# Fitting a nanobody to a chalcone isomerase domain

A tryptophan, the largest of the amino acids, sits on a strand of our target, a chalcone isomerase domain-containing protein from Gammaproteobacteria. Around it lie other greasy side chains, several loops and a helix rich in charges. Our binder is a nanobody of 118 residues. Every structure and outcome here comes from computation, with nothing measured at the bench.

Here is the target: MKYLPIIMALTLGGMAPSPAWSQVSFKAVGEGVMSYMFWDLYRAKLATTDGDYQAGEHPVRLTLTYLRDIEASDIVKATFDQWRHLDKAQYVSEYGDTLQGLWPDITEGDSLAFETNEQGVGTFYYNGEKLQTIEQQAFSEAFLAIWLSPNTSEPKLRQKLIGASE

And here is the starting nanobody: QVQLVETGGGLVQPGGSLKLSCAASGSDIEPDAYGWYRQAPGKQRELVATMLLSMPLYSEDSVKGRFTISRDNAKNTVYLQMNSLKPEDTAVYYCNARNWYNSGEEYWGQGTQVTVSS

Computed backbone of the complex, before any changes:
Amino acid sequence: MKYLPIIMALTLGGMAPSPAWSQVSFKAVGEGVMSYMFWDLYRAKLATTDGDYQAGEHPVRLTLTYLRDIEASDIVKATFDQWRHLDKAQYVSEYGDTLQGLWPDITEGDSLAFETNEQGVGTFYYNGEKLQTIEQQAFSEAFLAIWLSPNTSEPKLRQKLIGASE
Amino acid sequence: QVQLVETGGGLVQPGGSLKLSCAASGSDIEPDAYGWYRQAPGKQRELVATMLLSMPLYSEDSVKGRFTISRDNAKNTVYLQMNSLKPEDTAVYYCNARNWYNSGEEYWGQGTQVTVSS
Repeated sequence: MKYLPIIMALTLGGMAPSPAWSQVSFKAVGEGVMSYMFWDLYRAKLATTDGDYQAGEHPVRLTLTYLRDIEASDIVKATFDQWRHLDKAQYVSEYGDTLQGLWPDITEGDSLAFETNEQGVGTFYYNGEKLQTIEQQAFSEAFLAIWLSPNTSEPKLRQKLIGASE
Repeated sequence: QVQLVETGGGLVQPGGSLKLSCAASGSDIEPDAYGWYRQAPGKQRELVATMLLSMPLYSEDSVKGRFTISRDNAKNTVYLQMNSLKPEDTAVYYCNARNWYNSGEEYWGQGTQVTVSS
């Protein structure tokens, strides 16, 4: 009787389907290191679905792999300072409470990722585990601008992230 | 404008302790980074310790284990706890503050004298 081969074929063809929101296949665009003076803080990596980056495109994934322990409150303060640098200070009052409880304290080697869907809605992940989706597309643009805006405080890091040289 | 005022210097015997304070005032925006520098007579100013946000990033080798940088965000104050002081630690100690990215302004205090002598 051949039922066992059918059962084996059914298990192969019947592998549980991924949830409706199956993970998008991302390809690396570029990466670089964020430093203060001579001390490295994290490595950043940008990915898109085709491995190229055009301003404002989605989906994207930005992954920060930390090279030091960093307290959650420091990440929040750095985010606020970068928004002020970009003339986005209104986001401090708008998103400040949301960010205060969002991220855990970071241990060296941990990752934080921000991934947008095709509509530009972003989700934070900590070591691959979902933290929170922030429904406003405007938040995703403001957050990603910290690294990807032409006016970023770190233009050399931006060049490496978007796959440009120089 | 951020203004930095150092206090806590003075005369102390070898093996003694001092705690320097650096109070920041005059701006709504708190600096991200602080450093303690020192300058002995006839020498160049040297970096002693650095703190970014709440992260101590650096202590100069000759002071490791003896000096500790810390901060109190509620008071906008950075500290340098100096233990096991040696005559070689005699210098004017300066506080420095800045935002951590290059476009931020850099500020210096006037310095406080530390003298380690019998």

We number sequentially along each chain, without an antibody scheme. At first, the binder's Leu47, Thr50, Leu57 and Tyr58 gather around that tryptophan, the target's Trp39. The binder's CDR2 loop also reaches the helix, while CDR1 and CDR3 touch both the helix and the target's Tyr36. Each mutant is built from, and compared with, the best design so far, which we call the incumbent.

## 1. Leu52Tyr/Leu53Ala

With Leu52Tyr/Leu53Ala, the modelled interaction gets much weaker. In the incumbent, these CDR2 leucines bridge two surfaces: Leu52 rests on the target's Tyr36 and Leu41, and Leu53 on its helical Asp74 and Lys77. The mutant has no reliable placement, so crowding by tyrosine and a gap left by alanine are only guesses.

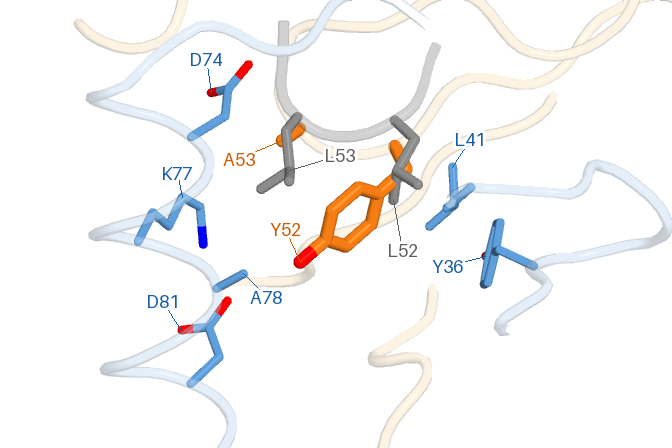
Leu52Tyr/Leu53Ala near the target's Tyr36, Leu41, Asp74 and Lys77, with old side chains gray, new ones orange and target residues blue. Each close-up shows one of several predicted models, with close polar atoms joined by dashes; the text goes by what most predictions agree on, which may be fewer bonds.

## 2. Leu52Gln/Leu53Ile/Leu57Asp

Leu52Gln/Leu53Ile/Leu57Asp is a far poorer predicted binder, again without a trustworthy pose. The third leucine, Leu57, normally lies against the target's Tyr36, Trp39 and Arg68. Aspartate might suit that arginine, but burying polar groups at 52 and 57 against aromatic rings probably costs more.

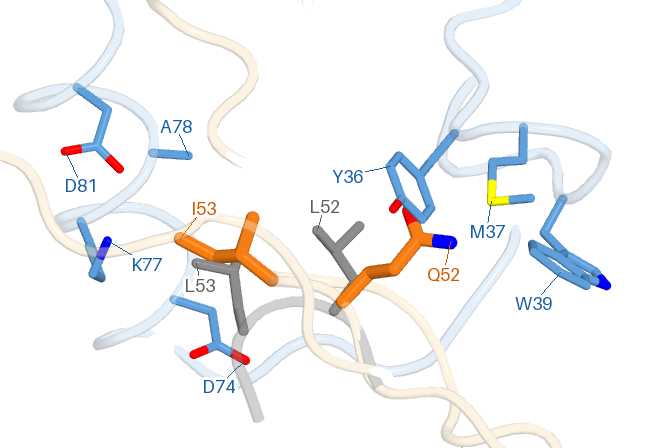
Leu52Gln/Leu53Ile, laid onto the earlier design's pose, near the target's Tyr36, Trp39, Asp74 and Lys77.

## 3. Tyr34Met/Tyr101Phe

Tyr34Met/Tyr101Phe scores above the starting design and becomes the incumbent. The binder's position 34, in CDR1, has no consistent contact either way. In CDR3, the ring at 101 loses its hydroxyl and moves from the target's His85 to its Met34, a plausible partner for a nonpolar ring. The binder's Leu47 also gains the target's Met37, while Tyr58 eases off Trp39. We cannot divide the credit between the mutations.

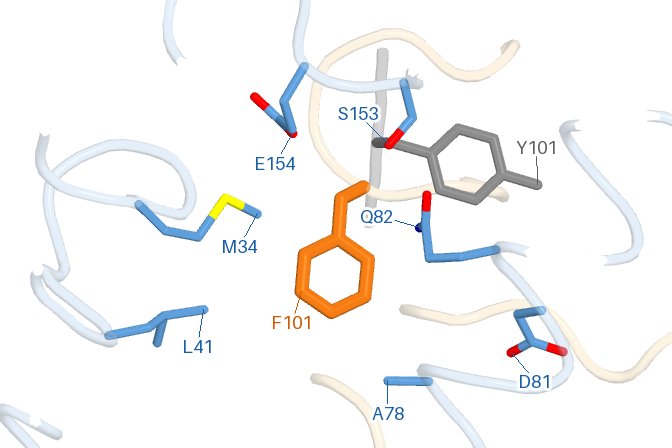
Tyr101Phe beside the target's Met34, Ala78, Asp81 and Gln82.

## 4. Leu53Val/Leu57Met/Ser103Ala

By the model, Leu53Val/Leu57Met/Ser103Ala is much less likely to bind. Valine shortens the side chain facing the helix, and methionine puts a more flexible one where Leu57 meets the target's Trp39 and Arg68. Alanine cannot make the hydrogen bond from Ser103, in CDR3, to the backbone of the target's Ser153. With no dependable pose, any of these could be responsible.

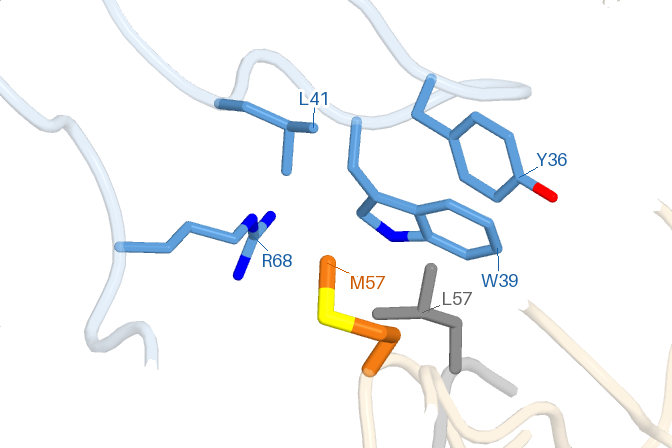
Leu57Met among the target's Tyr36, Trp39, Leu41 and Arg68.

## 5. Leu53Phe/Trp100Met

Leu53Phe/Trp100Met scores about level with the incumbent, which stays. Phenylalanine keeps the target's Asp74 and Lys77 and extends to Ala78. The binder's Trp100, which in this incumbent leans on the target's Asp81 and His85, gives way to a methionine on Tyr36. Both mutations may be neutral, or their effects may cancel.

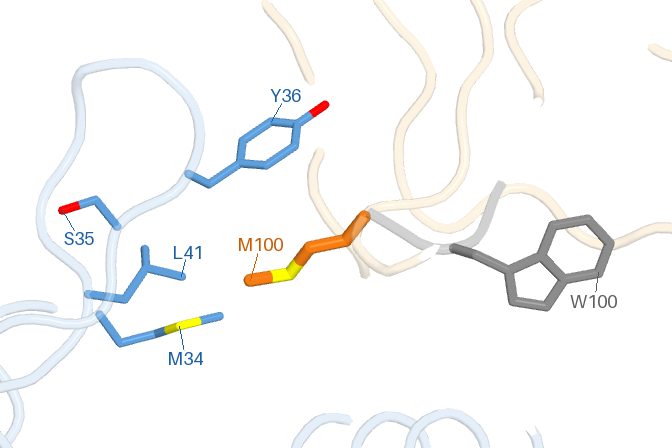
Trp100Met near the target's Met34, Tyr36 and Leu41, with the old binder laid onto the new pose.

## 6. Ser54Thr/Leu57Tyr

Ser54Thr/Leu57Tyr leaves the modelled interaction essentially unchanged. Threonine preserves serine's side-chain and backbone hydrogen bonds to the target's Asp74, but now merely rests against Glu71 without bonding. Tyr57 keeps Trp39 and swaps Arg68 for Phe38. The nanobody shifts, with Thr50, Leu52 and Met55 gaining contacts as Ala33 and Leu47 lose theirs. It looks like an even trade, and we keep the incumbent.

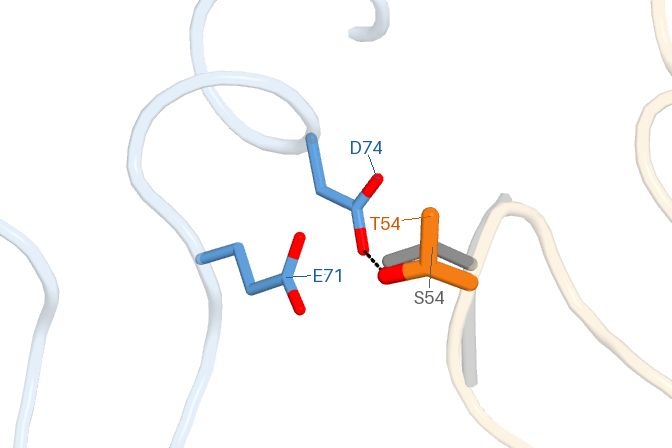
Ser54Thr beside the target's Glu71 and Asp74.

## 7. Ile29Phe/Glu30Arg/Trp100Met

Ile29Phe/Glu30Arg/Trp100Met is predicted to destabilize the complex. In CDR1, Ile29 only grazes the target's Asp81, and phenylalanine finds no lasting partner. Glu30 lies against the target's Lys77 and bonds to it through the backbone, whereas Arg30 ends up near the target's Arg84. Met100 again moves to Tyr36, and Leu53 loses Lys77. Repulsion between the arginines is a reasonable suspect.

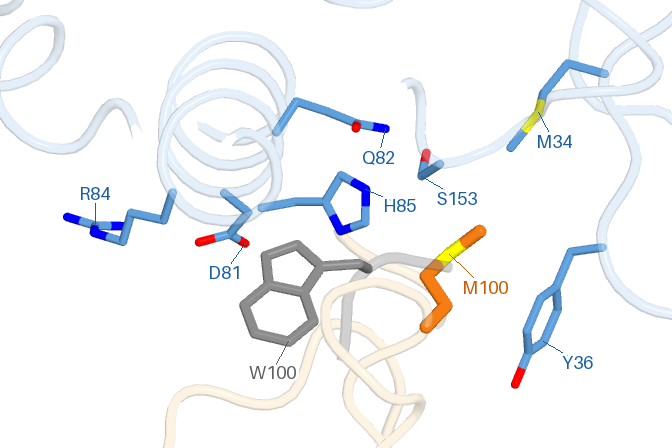
Trp100Met with the target's Met34, Tyr36, Asp81 and His85.

## 8. Leu52Tyr/Tyr58Trp/Arg98Tyr

Leu52Tyr/Tyr58Trp/Arg98Tyr scores far below the incumbent. Tyr52 retains the target's Tyr36 and Leu41, and position 58 still only brushes Trp39. In CDR3, Tyr98 makes less contact with Tyr36 than arginine does. The binder's Asp32 loses its salt bridge to Lys77, and Leu47 leaves Met37. These modest changes do not fully explain so large a drop.

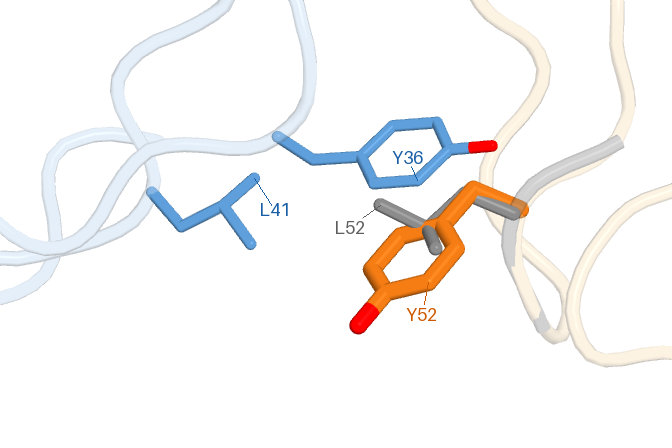
Leu52Tyr against the target's Tyr36 and Leu41.

## 9. Ala33Tyr/Thr50Phe/Ser54Tyr

Ala33Tyr/Thr50Phe/Ser54Tyr makes a much poorer predicted binder. All three original residues are small and close to the target: Ala33 on Tyr36, Thr50 on Trp39, and Ser54 bonded to Glu71 and Asp74. No convincing pose emerges, perhaps because there is no room for three rings.

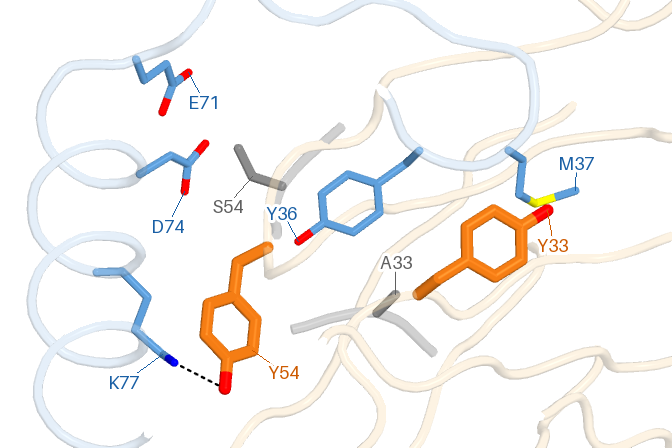
Ser54Tyr and Ala33Tyr near the target's Tyr36, Glu71 and Asp74.

## 10. Leu52Tyr/Leu53Arg/Arg98Ile

The modelled interaction weakens sharply with Leu52Tyr/Leu53Arg/Arg98Ile, and the placement is uncertain. Two residues touching the target's Tyr36 change together, while Leu53 acquires a positive charge next to the target's Lys77. All three mutants carrying Tyr52 fare badly, though none tests it alone.

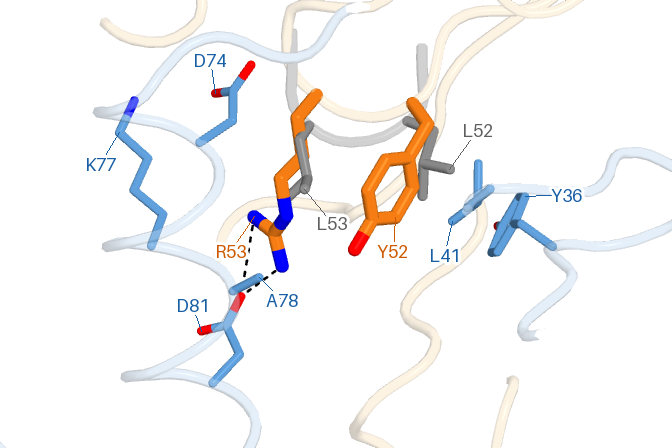
Leu53Arg and Leu52Tyr near the target's Tyr36, Leu41, Asp74 and Lys77.

## 11. Leu53Gln/Leu57Val/Tyr58Thr

Leu53Gln/Leu57Val/Tyr58Thr is far less likely to bind, by the model, and cannot be placed with confidence. Glutamine brings a polar tip to the helix, and the other two mutations shrink side chains beside the target's Trp39. Lost nonpolar coverage is a plausible cause.

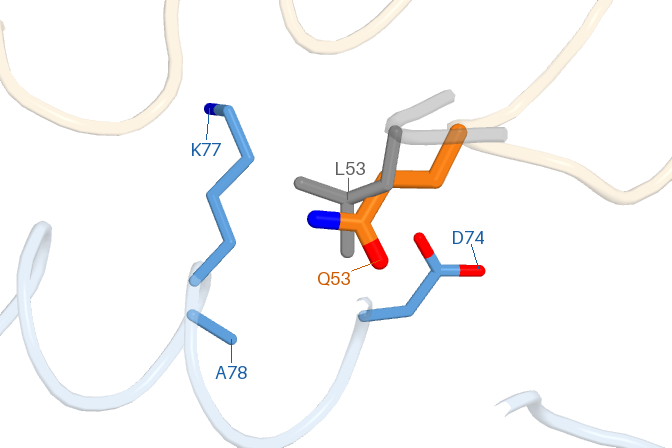
Leu53Gln beside the target's Asp74, Lys77 and Ala78.

## 12. Leu53Arg/Trp100Asn

Leu53Arg/Trp100Asn is predicted to destabilize the complex greatly. Arg53 leaves the target's Asp74 and Lys77 to touch Ala78 and form a salt bridge with Asp81. Asn100 gives up tryptophan's contacts with Asp81 and His85 and finds no replacement, while the binder's Asp32 loses its bridge to Lys77. A new ion pair apparently does not pay for the packing surrendered.

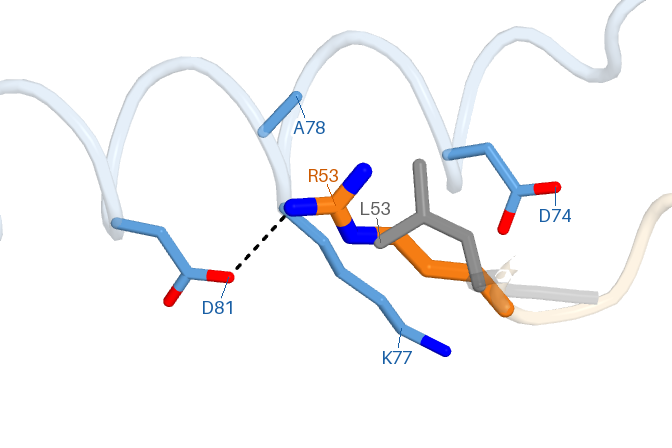
Leu53Arg along the target's Asp74, Lys77, Ala78 and Asp81.

## 13. Leu53Phe/Met55Leu/Glu105Tyr

With Leu53Phe/Met55Leu/Glu105Tyr, the modelled interaction gets stronger, and we carry all three mutations forward. Phe53 again covers the target's Asp74, Lys77 and Ala78. Leu55 trades methionine's packing on Ile70 for glancing contacts in that area, and position 105, in CDR3, stays out of steady contact. The binder's Trp100 gains Ala78 and Gln82, and Leu57 regains Tyr36, although Ala33 and Arg98 loosen there and the Asp32 salt bridge goes. Since Phe53 also appears in a neutral mutant, we cannot credit it alone.

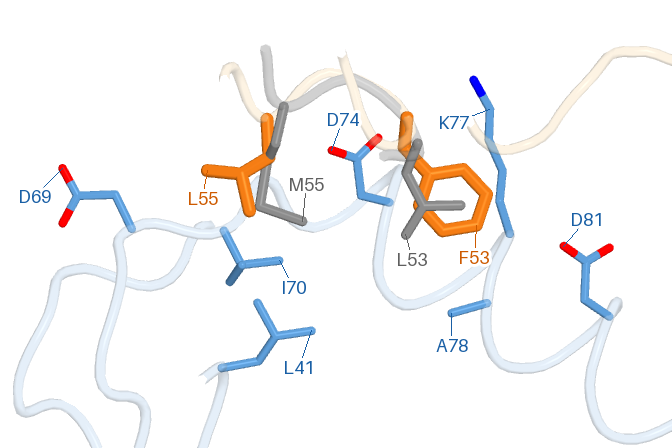
Leu53Phe/Met55Leu near the target's Ile70, Asp74, Lys77 and Ala78.

## 14. Asp32Asn/Arg98Asn/Trp100Met

Asp32Asn/Arg98Asn/Trp100Met is a better predicted binder and takes over as incumbent. The binder's Asp32 sits near the like-charged Asp81 of the target, and asparagine turns that encounter into a hydrogen bond. Asn98 bonds to Tyr36, which arginine now only skims. Met100 keeps Tyr36 but releases the target's Met34, Ala78 and Gln82, and the binder's Phe101 picks up the first two, plus a backbone bond to His85. Met100 has now accompanied neutral, poorer and better outcomes, so its value may depend on its neighbors.

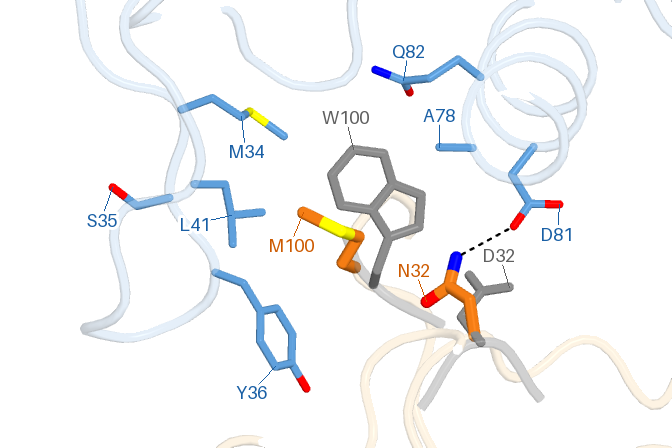
Trp100Met and Asp32Asn near the target's Met34, Tyr36, Ala78 and Asp81.

## 15. Thr50Trp/Phe101Ser

Thr50Trp/Phe101Ser scores far below the incumbent. Serine keeps Asp81 and the backbone bond to His85 and hydrogen-bonds to Gln82, but abandons the ring's contacts with the target's Met34, Ala78 and Ser153. Trp50 keeps Trp39 and adds Met37, while the framework's Leu47 loses Met37 and Phe38. An emptied hollow at 101 and crowding at 50 may both contribute.

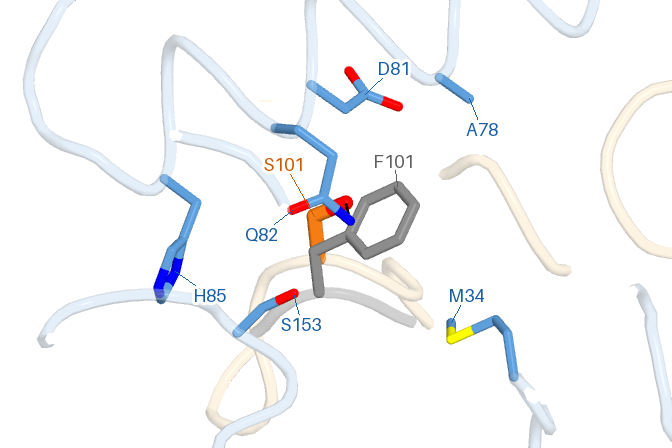
Phe101Ser among the target's Met34, Ala78, Asp81, Gln82 and His85.

## What this target wants

The best design is mutant 14, which accumulates the mutations of mutants 3, 13 and 14. It is a far better predicted binder than the start, with a confidently modelled interface.

Its sequence is: QVQLVETGGGLVQPGGSLKLSCAASGSDIEPNAMGWYRQAPGKQRELVATMLFSLPLYSEDSVKGRFTISRDNAKNTVYLQMNSLKPEDTAVYYCNANNMFNSGYEYWGQGTQVTVSS

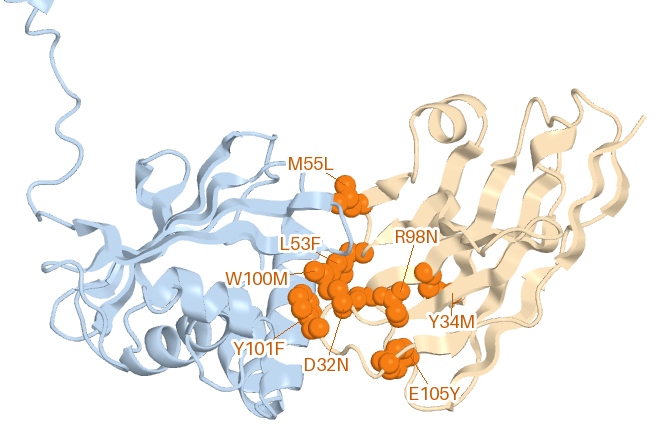
The whole final complex, with the target pale blue, the binder pale orange and side chains that differ from the start as orange spheres.

The predictions favor nonpolar cover for the target's aromatic patch: the binder's Leu47, Leu52 and Leu57, with Met100 on Tyr36 and small residues at 33 and 50. Along the helix, they favor leucine or phenylalanine at 53, and phenylalanine at 101, reaching between the helix and the target's Met34. Compact polar residues supply the hydrogen bonds: Ser54 to Glu71 and Asp74, Asn32 to Asp81, and Asn98 to Tyr36.

They disfavor replacing Leu52, putting short, β-branched or polar side chains at 53, stripping the ring from 101, adding bulk at 50, and setting like charges face to face. Because every mutant combines mutations, these remain inferences about the individual positions.